# Side-chain swaps in a minibinder against ribosomal protein bL21

The target was large ribosomal subunit protein bL21 from Ehrlichia canis: MFAVVETGGKQYKVKEQDVIRIEKLNASVGEEVTLSNVIALTDVNNNIVFTQSATVTASVLEQCRNDKIIIFKKKRRKNYRRKNGHRQYMTVLRVIKINNME

The starting design was a helical minibinder of 88 residues: SAAEAAEEEARRRWNVVFQEMLMNDDNLDHVFDFVNFMLEYMDRVQRMKREGASDEEIVAFNERMMRRGDRMAEEFYRARRELEAARQ

Co-folded model of the target and the binder:
Amino acid sequence: MFAVVETGGKQYKVKEQDVIRIEKLNASVGEEVTLSNVIALTDVNNNIVFTQSATVTASVLEQCRNDKIIIFKKKRRKNYRRKNGHRQYMTVLRVIKINNME
Amino acid sequence: SAAEAAEEEARRRWNVVFQEMLMNDDNLDHVFDFVNFMLEYMDRVQRMKREGASDEEIVAFNERMMRRGDRMAEEFYRARRELEAARQ
Repeated sequence: MFAVVETGGKQYKVKEQDVIRIEKLNASVGEEVTLSNVIALTDVNNNIVFTQSATVTASVLEQCRNDKIIIFKKKRRKNYRRKNGHRQYMTVLRVIKINNME
Repeated sequence: SAAEAAEEEARRRWNVVFQEMLMNDDNLDHVFDFVNFMLEYMDRVQRMKREGASDEEIVAFNERMMRRGDRMAEEFYRARRELEAARQ
């Protein structure tokens, strides 16, 4: 069973026990959170289900900062655009349960 | 109704394709593209119903979207066949 969740403008394919890194949520490590923007999920037969009422329960494993590993290019330096918050804060979640409220 | 039957048929056909995409983890882009396509379809049908679209209008839209979905499926199946052939 999988769900496609949208949060922070990004989409994630998740199943129970997956660990995902998403845009920061305001929650404490160890807290359970509910992701309510489930845009699709599969039923027990892996048929896609379009729903507005599904949720994903997850626990917060870590609050961390993105170290820009994805923008590190060996041949380039990054030296300008002095803006607050250039580093992105991320929340690491463990998916506990996908709730389908048909 | 004719509109409901067309929607059910499209959903059934697309579920088969989607299941095969889920089982193939080479590139999640097909999965996300297909989900976004299906969401566009659902959003548009819901909007058409709110605006009072006729069953005939919804069926015509559905036929157009089925053609798009068939093209996406064909691209996925072709890419999978090429990958399998390359492994031979």

The target site lay mostly on strands, with hydrophobic residues (F2, V4, I39, A40, I48) alongside more polar ones (Q11, Y12, K13, T42, N46, N47). Loops supplied N45 and F50. All structures and binding outcomes here were computed, not measured. Each variant was compared with its parent, the best design up to that point. The first parent was the starting design, which could not be placed reliably on the target.

1. The predicted binding call for R11K/N36T was essentially no change. The swaps kept a positive charge in helix 1 and exchanged an amide for a branched hydroxyl side chain in helix 2. Neither parent nor variant had a dependable bound structure to interpret, and the parent stayed.

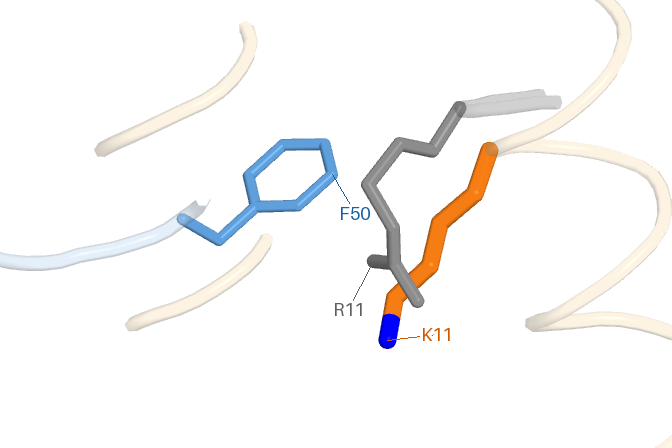
R11K near target F50, with the old side chain gray, the new one orange and the target residue blue. The close-ups each come from a single predicted structure, whose polar contacts are dashed; the text follows the consensus of the predictions, so the two can differ.

2. Scoring N36L/M38W suggested roughly unchanged binding. Helix 2 received a leucine in place of a polar amide and a bulky indole in place of flexible methionine. The added hydrophobic surface left the docking just as uncertain, and neither swap was kept.

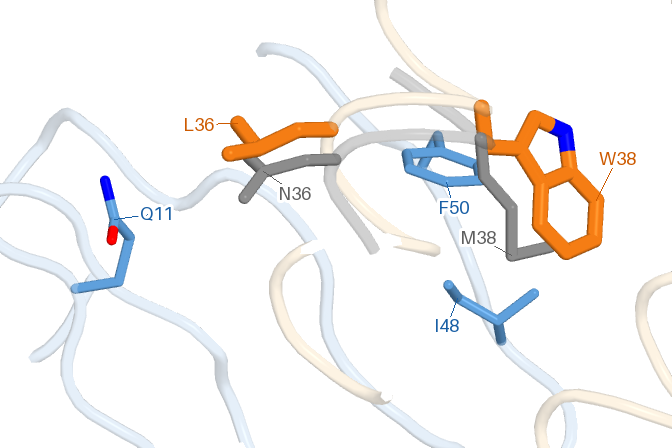
M38W and N36L with target Q11, I48 and F50.

3. With M38Y/A60R in place, the binder was predicted to bind more loosely. An aromatic ring entered helix 2 and a long, charged side chain entered helix 3. Without a trustworthy placement, contacts could not explain the loss, and both swaps were dropped.

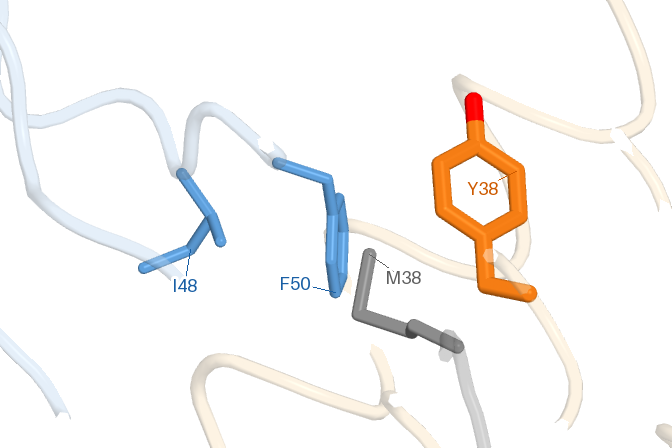
M38Y with target I48 and F50.

4. The computed call for Q19R/N36D was little change. Two neutral amides became charged, positive in helix 1 and negative in helix 2. The binder's position remained unresolved, so neither charge could be assigned a partner, and the parent stood.

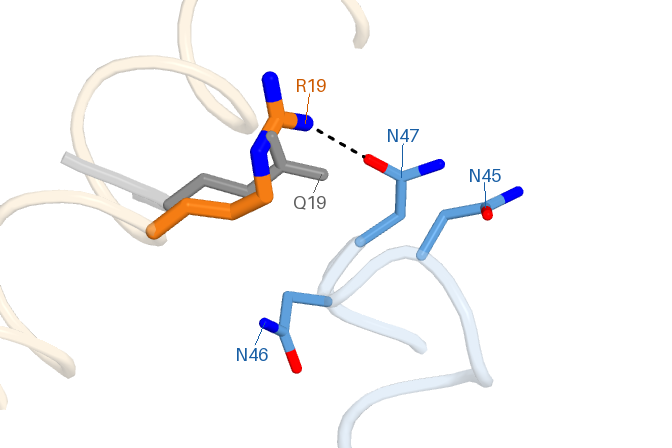
Q19R with target N45, N46 and N47.

5. Scoring F18W/L28Y predicted about the same binding as before. This time contacts could be read: W18 in helix 1 lay against target T42 and I48 and hydrogen-bonded to the backbone of target N46, while Y28 in helix 2 rested on target K13. Plausible contacts did not amount to an improvement, and the swaps were set aside.

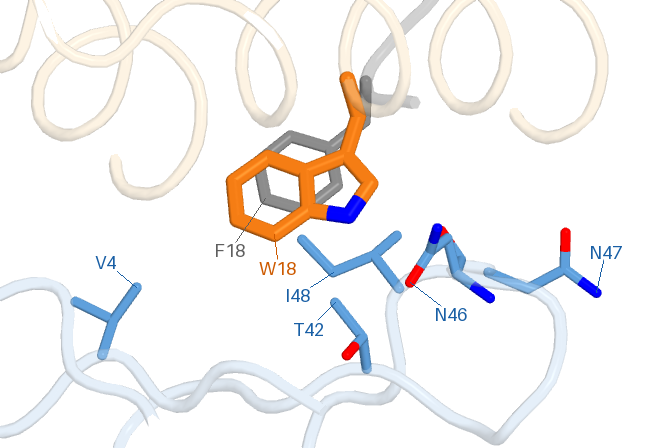
F18W with target V4, T42, N46, N47 and I48.

6. Carrying N15M/Q19T, the binder was expected to hold the target more loosely. Helix 1 gave up two amides, groups that can both donate and accept hydrogen bonds. No reliable complex showed whether that was the cause, and the starting design remained the parent.

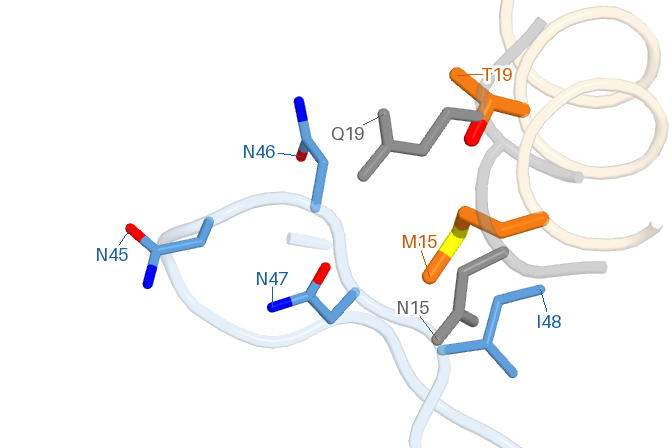
N15M and Q19T with target N45, N46, N47 and I48.

7. The predicted call for L39K/M42H was a large gain. The binder now took a defined position, with K39 lying against target I39 and F50, and H42, one turn along helix 2, also meeting target F50. Lysine's hydrocarbon stem can cover hydrophobic surface while its charged tip stays in water, and histidine offers a ring to an aromatic neighbour. Either or both may have helped, and the pair was carried forward.

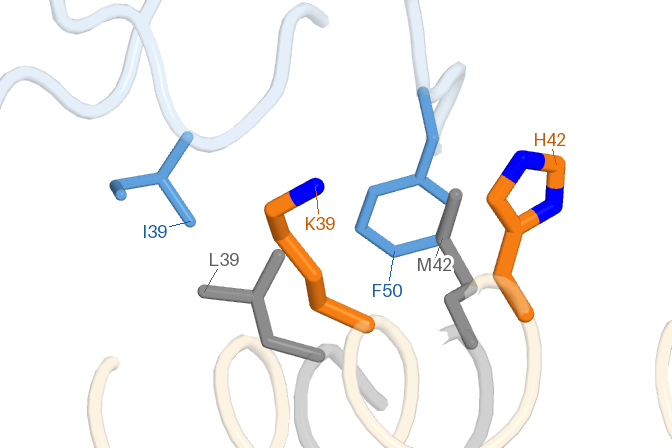
L39K and M42H with target I39 and F50.

8. Scoring N15S/M38Y suggested far poorer binding. In helix 1, N15 had touched target N47 and hydrogen-bonded to the backbone of target I48, whereas the shorter serine made only a hydrogen bond to target N47. Y38 met target I48 and F50, as methionine had. Elsewhere, binder F18 lost target T42, K39 lost target I39, V35 moved from target I48 to I39, and L28 gained target K13. The missing backbone bond or a shift forced by the rigid ring could have been responsible. The parent stayed.

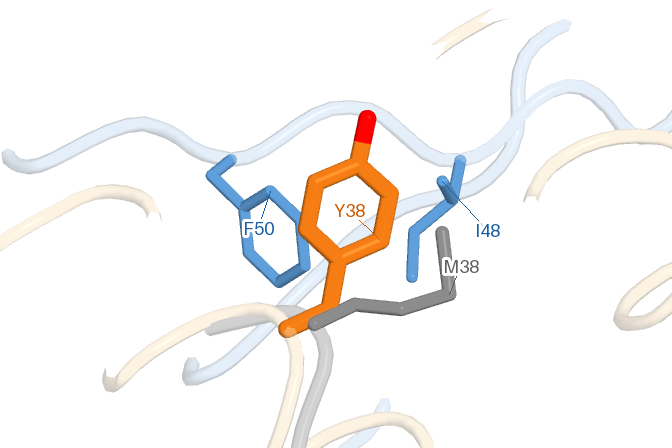
M38Y beside target I48 and F50.

9. Once N36Q/K39L was introduced, the binder was predicted to bind far more loosely. In the parent, N36 had hydrogen-bonded to target Q11, and K39 had covered target I39 and F50. Lengthening the amide and restoring the original leucine left no dependable placement, even with binder H42 present. This was consistent with a role for the lysine, although glutamine may have shared the blame. Both swaps were discarded.

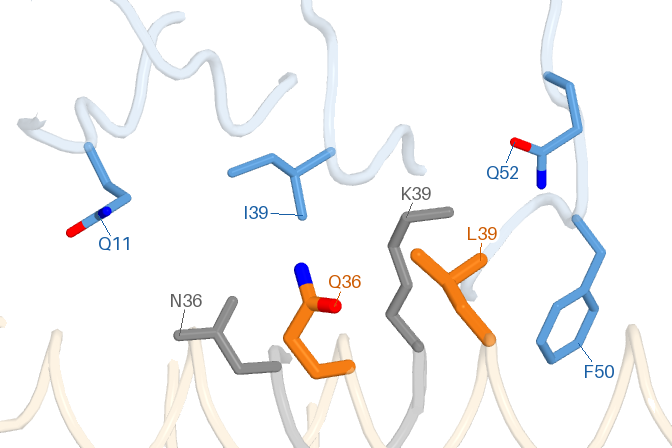
K39L and N36Q with target Q11, I39, F50 and Q52.

10. The computed call for Q19R/E74R was a gain. Binder Q19 had hydrogen-bonded to target N47 and the backbone of target N45. Arginine kept the first bond and traded the second for packing against target N46, which suited its long side chain. Binder L28 also gained target K13, while V35 lost target I48. R74 in helix 3 had no lasting contact with the target, making R19 the likelier contributor, though it was not tested alone. Q19R had brought no gain in variant 4, perhaps because that binder lacked a settled interface. Both swaps joined the parent.

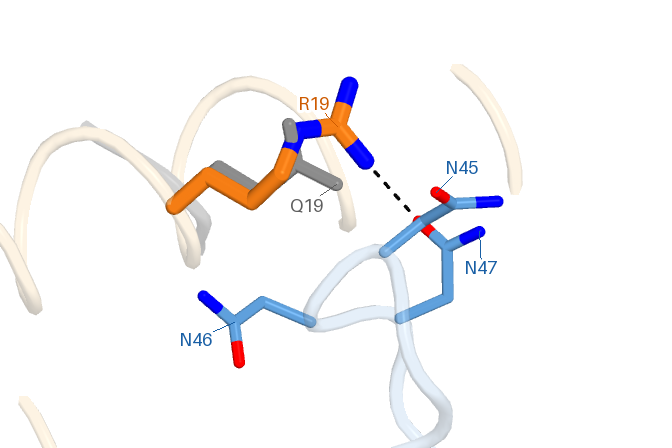
Q19R beside target N45, N46 and N47.

11. Scoring L22I/V35M predicted poorer binding. L22 in helix 1 had reached target F2, K13 and N46, and isoleucine no longer reached the lysine. In helix 2, M35 added target I39 and I48 to valine's contact with target V4, but binder F18 and L28 came away from target T42 and K13, respectively. The larger side chain may have gained its contacts at its neighbours' expense. The variant was not kept.

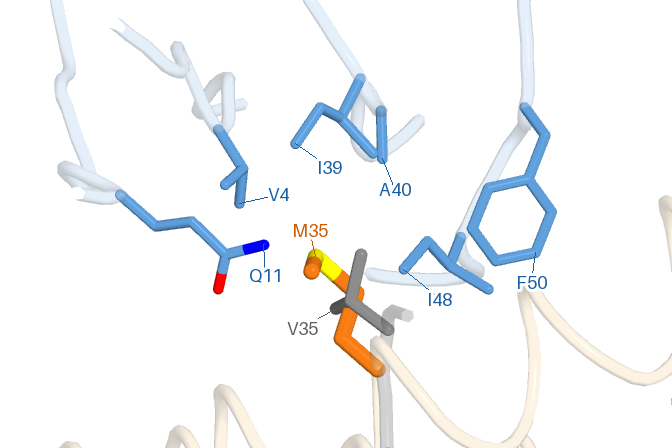
V35M with target V4, Q11, I39, A40, I48 and F50.

12. With D33E/K39A, the binder was expected to bind far more loosely. Neither acid at binder position 33 engaged the target consistently. Alanine at 39 still touched target F50 but fell short of target I39, and renewed contact between binder V35 and target I48 did not compensate. Losing lysine's reach or charge seemed the likelier cause, in line with variant 9, and the parent was retained.

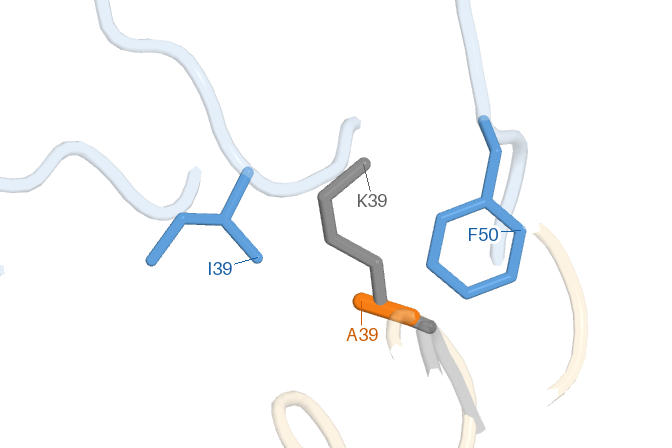
K39A with target I39 and F50.

13. The predicted call for F32H/M38Y was a large loss. F32 in helix 2 had spread across target V4, Q11, Y12 and K13, and M38 had covered target I48 and F50. The variant could no longer be docked with confidence. A smaller, more polar ring may have been a poor substitute for phenylalanine, but M38Y had also appeared in unfavourable variants 3 and 8, so the blame could not be divided. Neither swap survived.

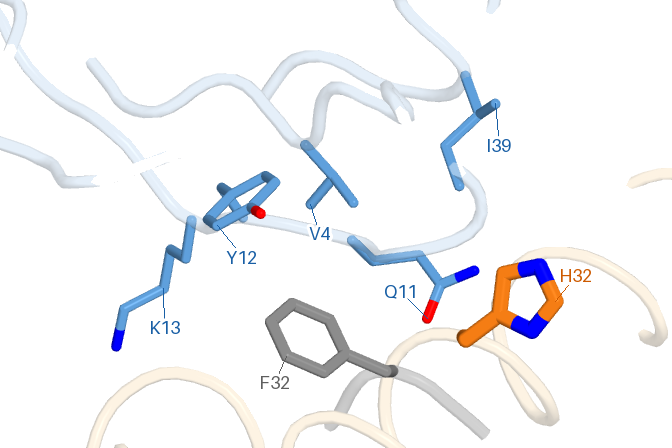
F32H with target V4, Q11, Y12, K13 and I39.

14. Scoring L22V/N36D suggested largely unchanged binding. The shorter V22 kept target F2 but lost target K13 and N46, while aspartate, nearly the same shape as asparagine, preserved the hydrogen bond to target Q11. Binder L28 left target K13, and V35 gained target I48. Both swapped positions appeared to have some latitude, but the parent stayed.

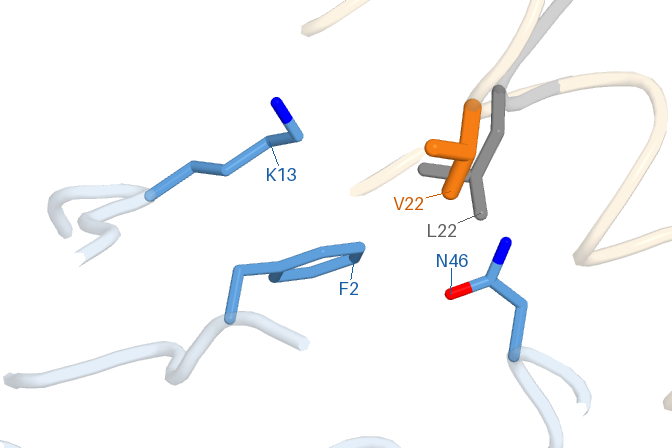
L22V with target F2, K13 and N46.

15. After F32L/V35Y, the binder was predicted to hold the target far more loosely. L32 touched target V4 and I39, giving up target Q11, Y12 and K13. Y35 left target V4 for A40, I48 and F50 and hydrogen-bonded to the backbone of target V49. Binder D25 and L22 gained polar links to target K13, and M23 met target F2, but L28 lost target K13 and N36 lost its bond to target Q11. The new contacts apparently could not make up for disturbing the fit of helix 2, and the variant was dropped.

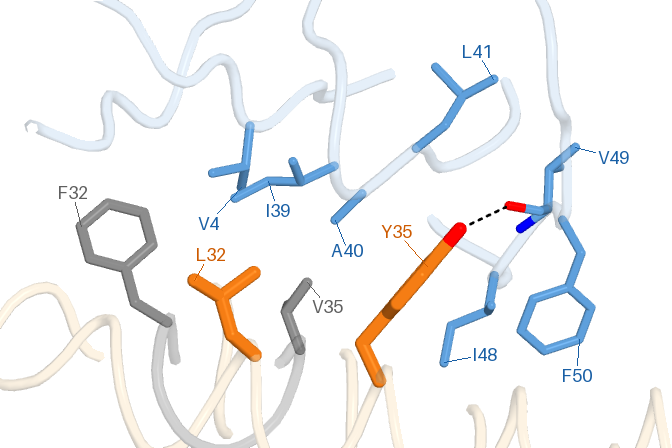
V35Y and F32L with target V4, I39, A40, I48, V49 and F50.

16. The computed call for V31L/N62T was a large gain. V31 in helix 2 had made no persistent contact, whereas leucine, one carbon longer, reached target K13. That lysine also gained a salt bridge with binder loop residue D25 and a hydrogen bond to the backbone of binder L22, while V35 regained target I48. Leucine may have steadied the lysine's stem, positioning it for these polar partners. Similar links had formed in variant 15, but here the contacts of binder F32 and N36 survived. Position 62 in helix 3 had no regular target partner before or after, although an indirect effect remained possible. Both swaps were kept.

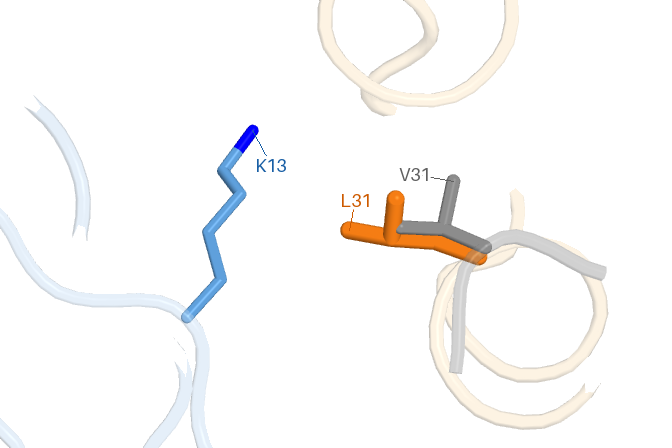
V31L with target K13.

Variant 16 was the best design overall, carrying Q19R/V31L/L39K/M42H/N62T/E74R, and was predicted to bind far better than the start. Its sequence was: SAAEAAEEEARRRWNVVFREMLMNDDNLDHLFDFVNFMKEYHDRVQRMKREGASDEEIVAFTERMMRRGDRMAREFYRARRELEAARQ

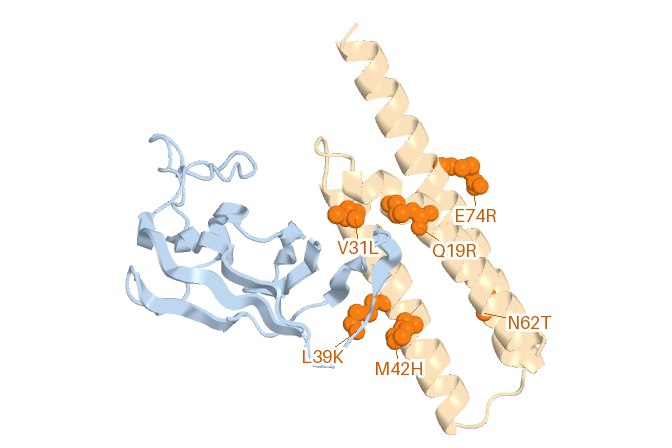
The final complex, with the target pale blue, the binder pale orange and side chains that differ from the start as orange spheres.

The predictions favoured a binder whose helix 2 laid hydrophobic surface along the target's strands. In the confidently modelled final complex, that meant phenylalanine at 32 over target V4 and Q11 to K13, compact valine at 35 against target V4 and I48, and flexible methionine at 38 against target I48 and F50. A long lysine at 39 and a histidine ring at 42 added cover for target F50. Around target K13, the favoured arrangement combined leucines at 22, 28 and 31 with an acid at 25.

Helix 1 supplied an aromatic residue at 18 for target T42 and I48, an amide at 15 for the backbone of target I48, and arginine at 19 for target N46 and N47. At binder position 36, either asparagine or aspartate could hydrogen-bond to target Q11, and valine was tolerated at 22.

The predictions disfavoured variants with leucine or alanine at 39, histidine or leucine at 32, larger residues at 35, tyrosine at 38, or serine or methionine at 15. Because the swaps came in pairs, each of these single-position preferences remained an inference.